# Fitting a minibinder to a CBS domain protein

How does a small protein hold a surface where charged side chains crowd around hydrophobic patches? Covering the patches releases water, but burying a nearby charge without a partner is costly. That is the problem posed by this target, a CBS domain protein from Gammaproteobacteria. All structures and binding effects here are computed rather than measured, and may be mistaken.

Target sequence: MLHDIRVDHYMAKQPVVLTPDMSIDAAIKTLLQHRISGAPVVHDGLLVGIFSEADCLSDMLQSGYYEMSSGLVRDVMSAGADTIHPSQSILDAAELFKQRGRRRLPVVDDLGVVVGQISRRDVLRALDDLAHKTSPKQNSPATH

Starting binder sequence: MTDEQRRKHRIRIALARENWAALDAIEALGDPELTRRAYIEGAEFMAAVNRALGKPSYNDWGR

The predicted pose of the binder on its target:
């Protein structure tokens, strides 16, 4: 049953993260190097926001000519990210993806510490494993 | 982009910078519990600002 399968069994445990004090330039390079469209922003292990390609482009278009290159991630990142707890179920994750239109969620514990990241693909992998409960599939780590 | 959208963006940036300046000052006091609480409340404040100013939700992030 999906409600018995925990998020922490399927989540990526070492997601790419950014820091609030990174320059926007450094953050862009990190996103490009890892071929990702955004990442959680973490300070001392705590989730403080999300920074994405959309945040970057929005800031460039809206700030005008004189403020663009001196910004920090913390200036333009999106606060108030939807999150999920590592002990919640894969069913909870699936409902959030459907309800909120999210593709990924930071996995955050009771102290606000980022412990992982779960994606729609991770949920699909859990469904596939459940359908073949006697034949665990050899999967790559959560991949592109 | 409209003049109103640009004005809202400038307000959002200014509030984010003020919020982080306050958080930095609190962190400098060296009290870990106060710092953790301040980060949580500061993020909640900015989430409310974003909702009030209509910042779009960006959900394509990470892999």
């Amino acid at each position: 049953m999906l409600h018995d399968i925990r998020v922490d069994h399927y989540m990526a445990k070492q997601p790419v993260v950014l820091t609030p004090d990174m320059s926007i330039d450094a953050a862009i390079k990190t996103l490009l190097q890892h071929r990702i469209s955004g990442a959680p922003v973490v300070h001392d292990g705590l989730l403080v926001g999300i920074f994405s390609e959309a945040d970057c482009l929005s800031d460039m278009l809206q700030s005008g000519y004189y403020e663009m290159s001196s910004g920090l991630v913390r200036d333009v990142m999106s606060a108030g990210a939807d999150t999920i707890h590592p002990s919640q179920s894969i069913l909870d994750a699936a409902e959030l993806f459907k309800q909120r239109g999210r593709r990924r969620l930071p996995v955050v514990d009771d102290l606000g510490v980022v412990v992982g990241q779960i994606s729609r693909r991770d949920v699909l992998r859990a469904l596939d494993d459940l359908a073949h409960k006697t034949s665990p599939k050899q999967n790559s780590p959560a991949t592109h | 982009m409209t003049d109103e959208q640009r004005r809202k963006h400038r307000i959002r940036i200014a509030l984010a910078r003020e919020n982080w300046a306050a958080l930095d000052a609190i962190e400098a006091l060296g009290d870990p519990e106060l710092t953790r609480r301040a980060y949580i409340e500061g993020a909640e404040f900015m989430a409310a600002v974003n909702r009030a100013l209509g910042k779009p939700s960006y959900n394509d992030w990470g892999r």

The 63-residue binder has two helices and a tail loop. Its first helix runs past target D59, R74 and D75, its second meets target H43 and L46, and its tail reaches target I50 and R104. Each mutant is made from the best design so far, the incumbent, and compared with it.

## N50D

What happens when N50D puts a negative charge on the second helix? Predicted affinity is higher, and the mutant becomes the incumbent. The asparagine grazes target S78 and A79, the aspartate only A79. The benefit may be indirect, since binder R12 gains hydrogen bonds to the backbone of target D75 and M77, and the backbone of binder G62 bonds to target S37.

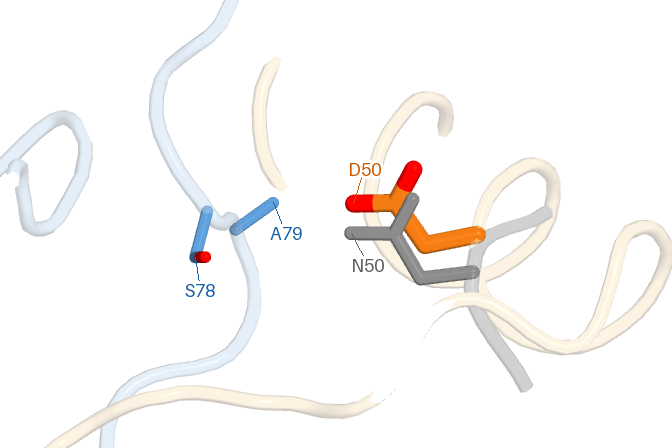
N50D, with the old side chain gray, the new one orange, and target S78 and A79 blue. In every panel, a dashed line is a polar contact in that particular model; the description keeps to bonds found in a majority of the models.

## I13V, N59Q and G62A

Does it matter if I13V in the first helix joins N59Q and G62A in the tail? Predicted affinity hardly moves, so the incumbent stays. Binder Q59 rests more fully against target R102 and A62 keeps the backbone bond to target S37, while V13 remains marginal. Elsewhere, binder R36 gains a bond to the target L111 backbone and H9 loses packing against target D59, possibly an even trade.

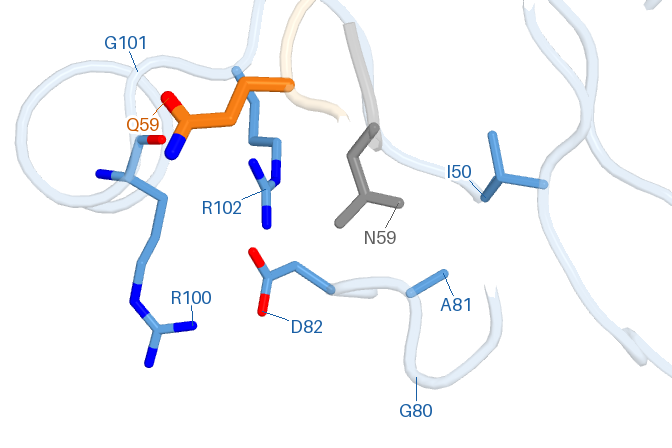
N59Q near target I50, A81 and R102.

## R63E

How does R63E, a charge reversal at the binder's last residue, fare? It is level by the score and is not kept. The arginine bonds to target R104 through its backbone, whereas the glutamate only brushes target G101. The side chain here seems to matter little.

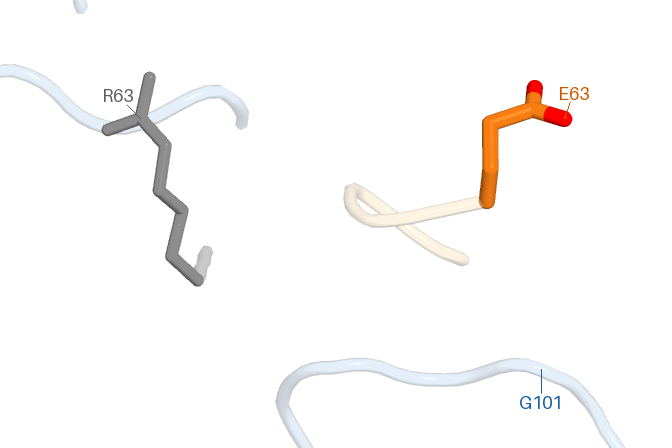
R63E near target G101, with the old binder laid onto the new pose.

## Y39I

What follows when Y39I replaces a ring on the second helix with a branched hydrocarbon? The mutant is superior by the score and takes over. Isoleucine gives up the hydrogen bond to target H43 but still lies against H43 and L46, and now D44. Binder W20 also reaches target H43, and binder D50 bonds to the target A79 backbone. A compact nonpolar group may let the helices settle closer.

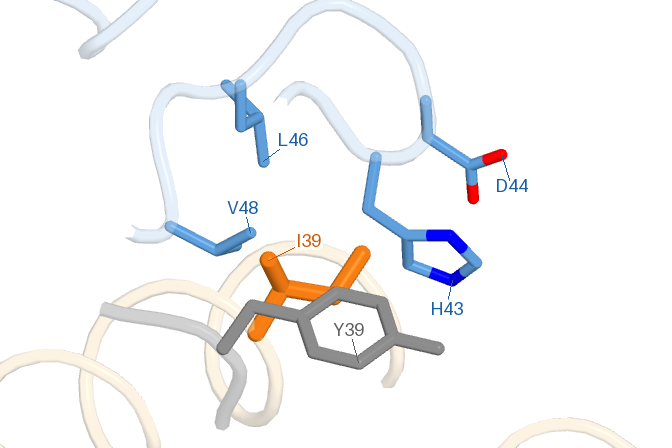
Y39I among target H43, D44, L46 and V48.

## H9L

What does H9L, a nonpolar swap on the first helix, do? Predicted affinity is about the same, and histidine stays. It bonds to target D59 and lies against Q62, whereas leucine meets target M60 and Y65. Binder R6, D60 and W61 gain contacts while M1 loses its own, so the changes may cancel.

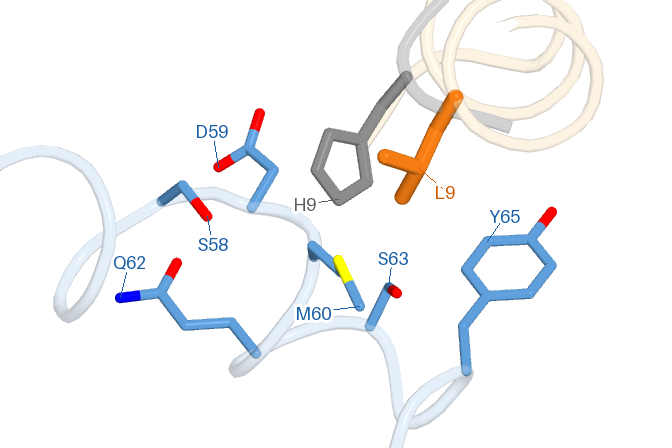
H9L beside target D59, M60, Q62 and Y65.

## F45L

Does F45L on the second helix register? The two designs are comparable by the score, leaving the incumbent in place. Neither side chain touches the target consistently, which probably explains the tie.

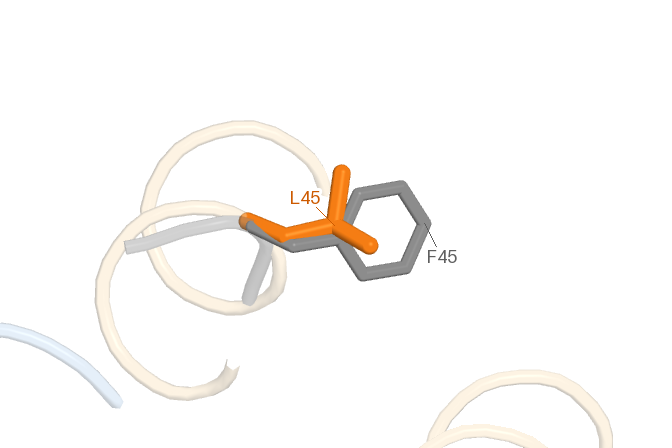
F45L, with no target residue close enough to draw.

## R17T

What if R17T shortens and neutralizes a side chain on the first helix? Predicted affinity is far lower, and the mutant is discarded. The arginine forms a salt bridge with target D75, and with threonine the binder cannot be placed reliably. That charge pair appears to be an anchor.

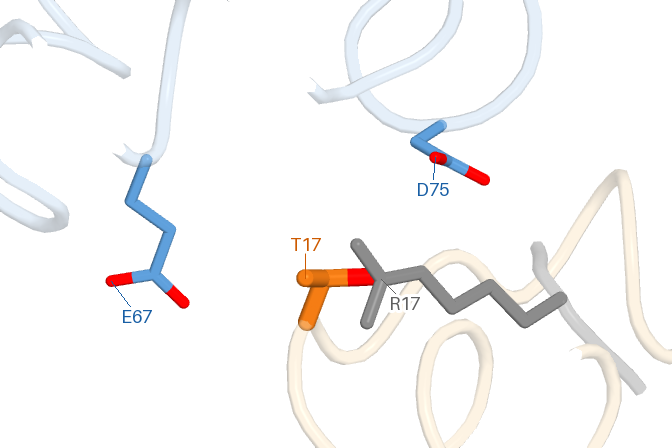
R17T near target E67 and D75, with the mutant laid onto the earlier pose.

## R6S, A43E and D50N

How does R6S on the first helix combine with A43E and D50N on the second? The mutant is far inferior by the score and is dropped, with no dependable bound structure. In the incumbent, R6 skims target Q62, A43 sits against target V48, and D50 bonds to the target A79 backbone. Forcing glutamate against valine is a plausible cause, but no mutation is isolated.

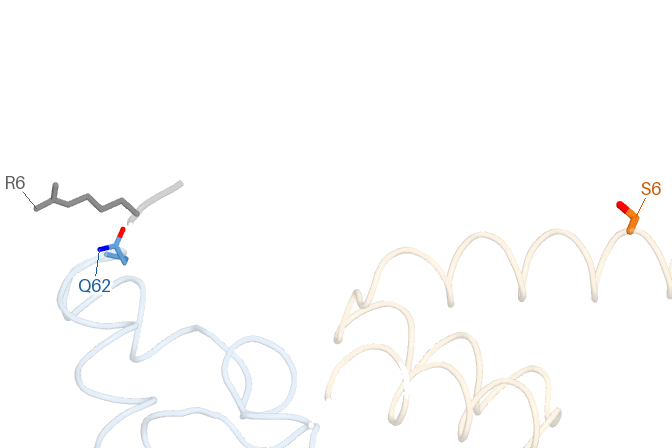
R6S near target Q62, with the mutant laid onto the earlier pose.

## N59W

What comes of adding a large ring to the tail with N59W? Predicted affinity is essentially unchanged, so asparagine remains. Its hydrogen bond and packing with target R102 give way to contact with target I50, A81, R104, L105 and P106. The broader contact may merely repay what is lost.

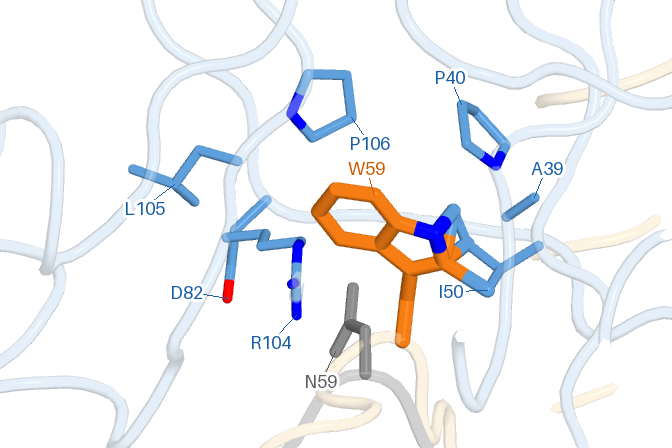
N59W beside target I50, R104, L105 and P106.

## I39Y, D50N and G62R

What if I39Y and D50N restore the original second helix while G62R changes the tail? Predicted affinity is much lower, and the incumbent stands. No trustworthy placement emerges. Both earlier gains are undone, and arginine replaces a glycine that brushes target R103. Because this is the starting sequence plus G62R, crowding at the tail is a reasonable suspicion, although the reversions probably share the blame.

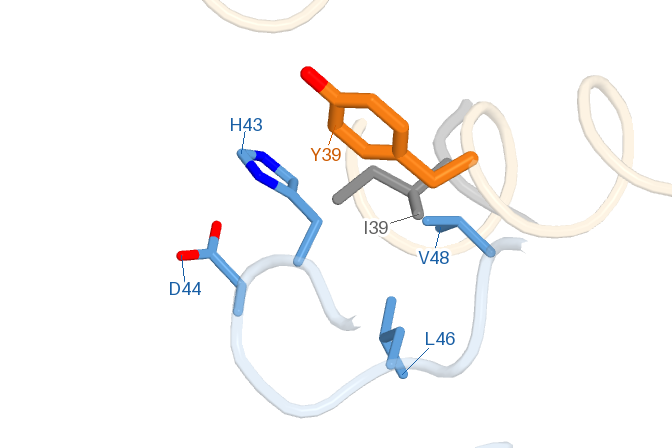
I39Y among target H43, D44, L46 and V48.

## I39D

How does the second helix respond to the acid introduced by I39D? By the score the mutant is far inferior, so isoleucine is retained. The bound arrangement becomes uncertain. Aspartate would remove nonpolar contact with target H43 and L46 and put a negative charge beside target D44, a likely double penalty.

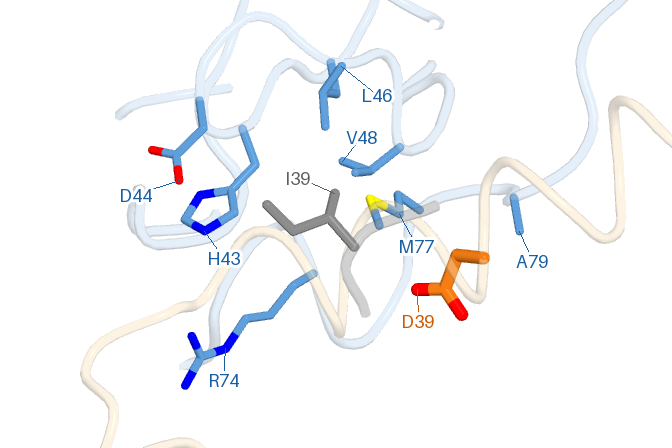
I39D near target H43, D44 and L46, with the mutant laid onto the earlier pose.

## D60E

Does lengthening a tail acid through D60E make a difference? Predicted affinity holds steady, and the mutation is not adopted. The salt bridge with target R102 fades to a glancing contact, while binder Y58 gains packing against target S52. This particular bridge seems dispensable.

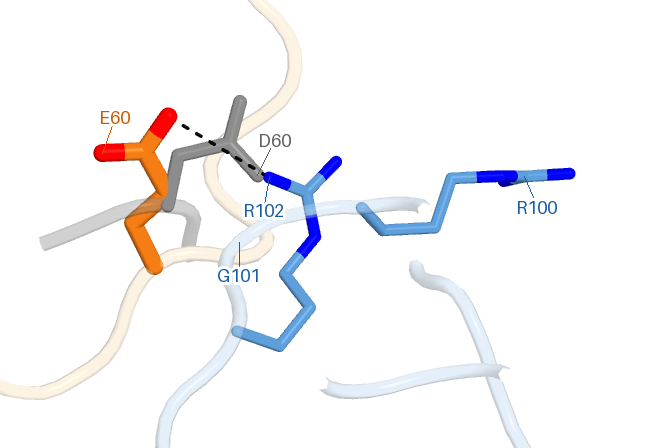
D60E near target R100, G101 and R102.

## Y58F

What happens when Y58F strips a hydroxyl from the tail? The result is a tie by the score, and tyrosine stays. It lightly touches target S52, D55 and S78, whereas phenylalanine settles against target A54 and D55. Binder I40 also gains packing with target L46. These contacts do not explain the lack of improvement.

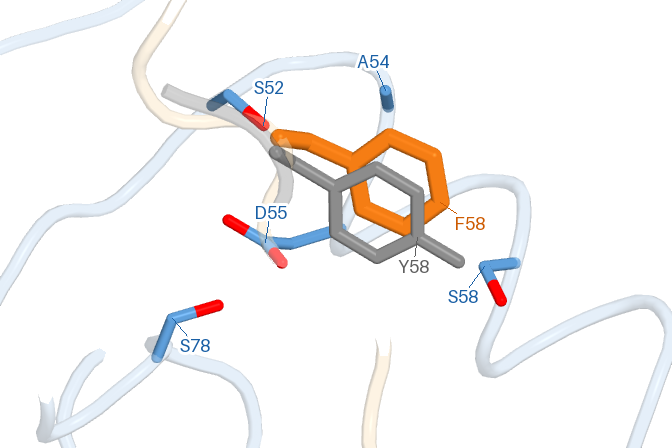
Y58F beside target S52, A54, D55 and S78.

## T35R

What does a positive charge from T35R do on the second helix? Predicted affinity is similar, and the incumbent continues. Threonine scarcely reaches target D44, while arginine forms a salt bridge with it, and binder E27 no longer sits near that like charge. However, binder I39 loses its packing against D44, which may offset the gain.

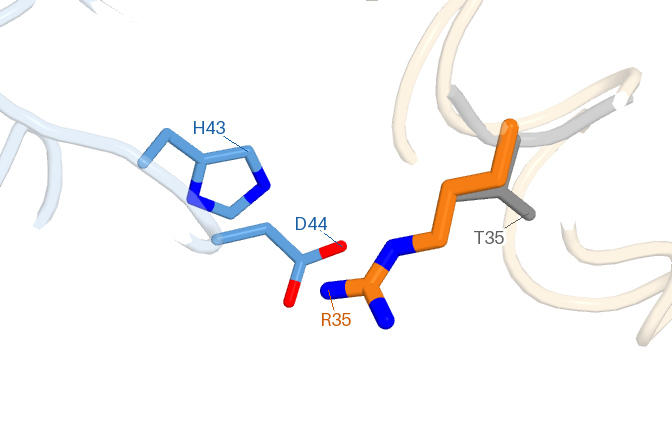
T35R beside target H43 and D44.

## I40V

Does trimming the second helix with I40V change anything? The mutant is equivalent by the score and is set aside. Both side chains only graze target L46 and L111, suggesting a peripheral position. New tail contacts, including a salt bridge from binder D60 to target R103, bring no evident benefit.

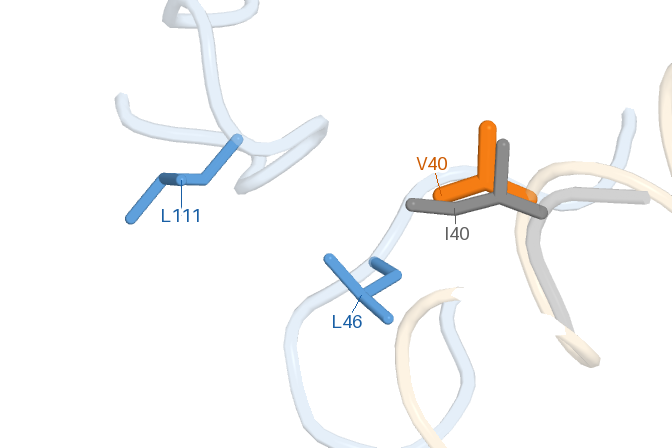
I40V near target L46 and L111.

## I11A, A16R and N19Q

What results when I11A, A16R and N19Q alter the first helix together? Predicted affinity is far higher, and all three enter the incumbent. Binder positions 11 and 19 make no lasting target contact before or after. Where A16 hardly reaches the target, R16 lies along target D75 and bonds to the backbone of target R74 and M77.

Arginine is long and donates hydrogen bonds well to backbone carbonyls, so it is the likeliest contributor, though it is not tested alone. Binder Y58 and N59 also gain packing, while R12 loses its bond to target M77 and D50 its bond to target A79.

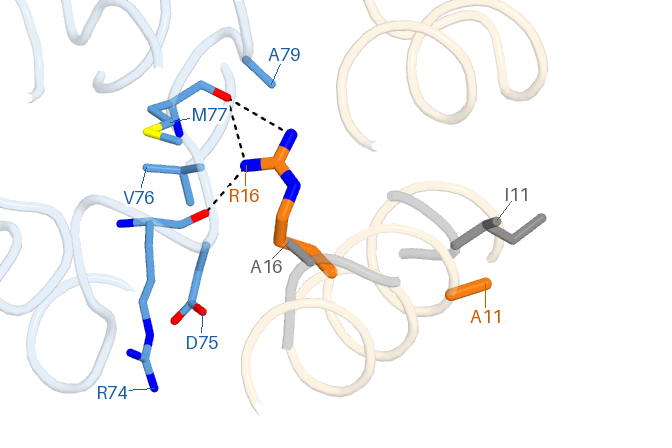
A16R and I11A, with target R74, D75 and M77.

## Q5E, L29Q and E44R

How do Q5E and L29Q on the first helix fare alongside E44R on the second? This mutant is inferior by the score and is not carried forward. Binder position 5 skims target Q62 either way, and positions 29 and 44 have no steady partner. Binder D50 and K55 gain bonds to the target backbone, but D24 loses its salt bridge with target R74. That loss may matter, though it cannot be assigned to one mutation.

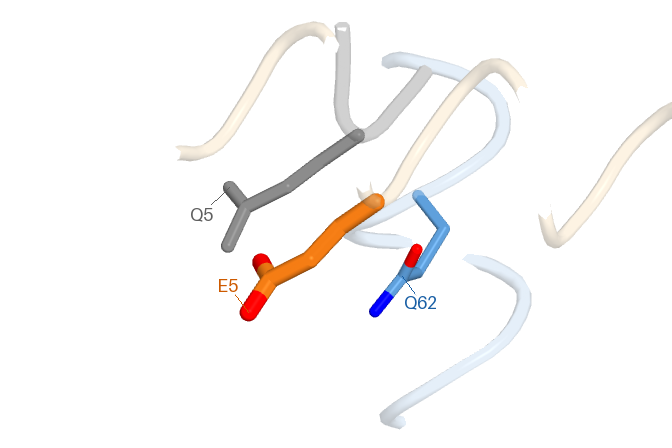
Q5E near target Q62.

## The final design and what the target favors

The overall best design carries I11A, A16R, N19Q, Y39I and N50D. Its predicted affinity is far higher than the starting binder's, and its interface is modelled with confidence.

Final binder sequence: MTDEQRRKHRARIALRREQWAALDAIEALGDPELTRRAIIEGAEFMAAVDRALGKPSYNDWGR

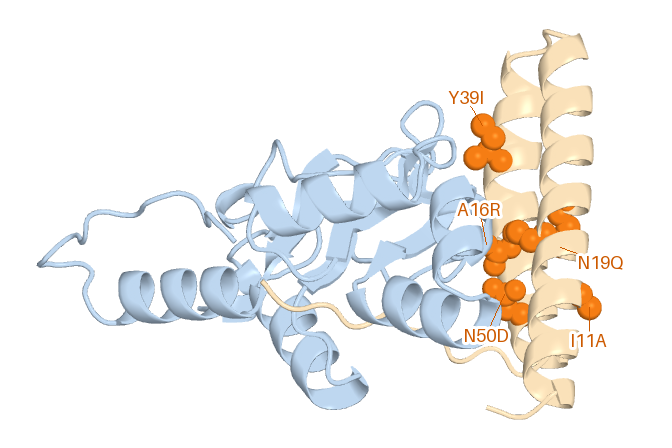
The final complex, with the target pale blue, the binder pale orange, and side chains that differ from the start as orange spheres.

The predictions favor long, positive hydrogen-bond donors around target D75. Binder R17 pairs with that acid, while R12 and R16 engage the nearby target backbone. Beside them, binder D24 pairs with target R74, and the ring of W20 covers target P20, H43 and V48.

On the second helix, they favor a compact hydrophobic residue at binder position 39, facing target H43 and L46, aspartate over asparagine at 50, and probably a small residue at 43. In the tail, binder W61 is never varied but lies among target P40, I50, R104 and P106, and its neighbor at 62 seems best kept small.

The predictions argue against giving up binder R17 or placing an acid at 39 and, less certainly, against glutamate at 43 or arginine at 62. Extra packing at binder positions 58 and 59, or an added salt bridge at 35, offers little expected gain.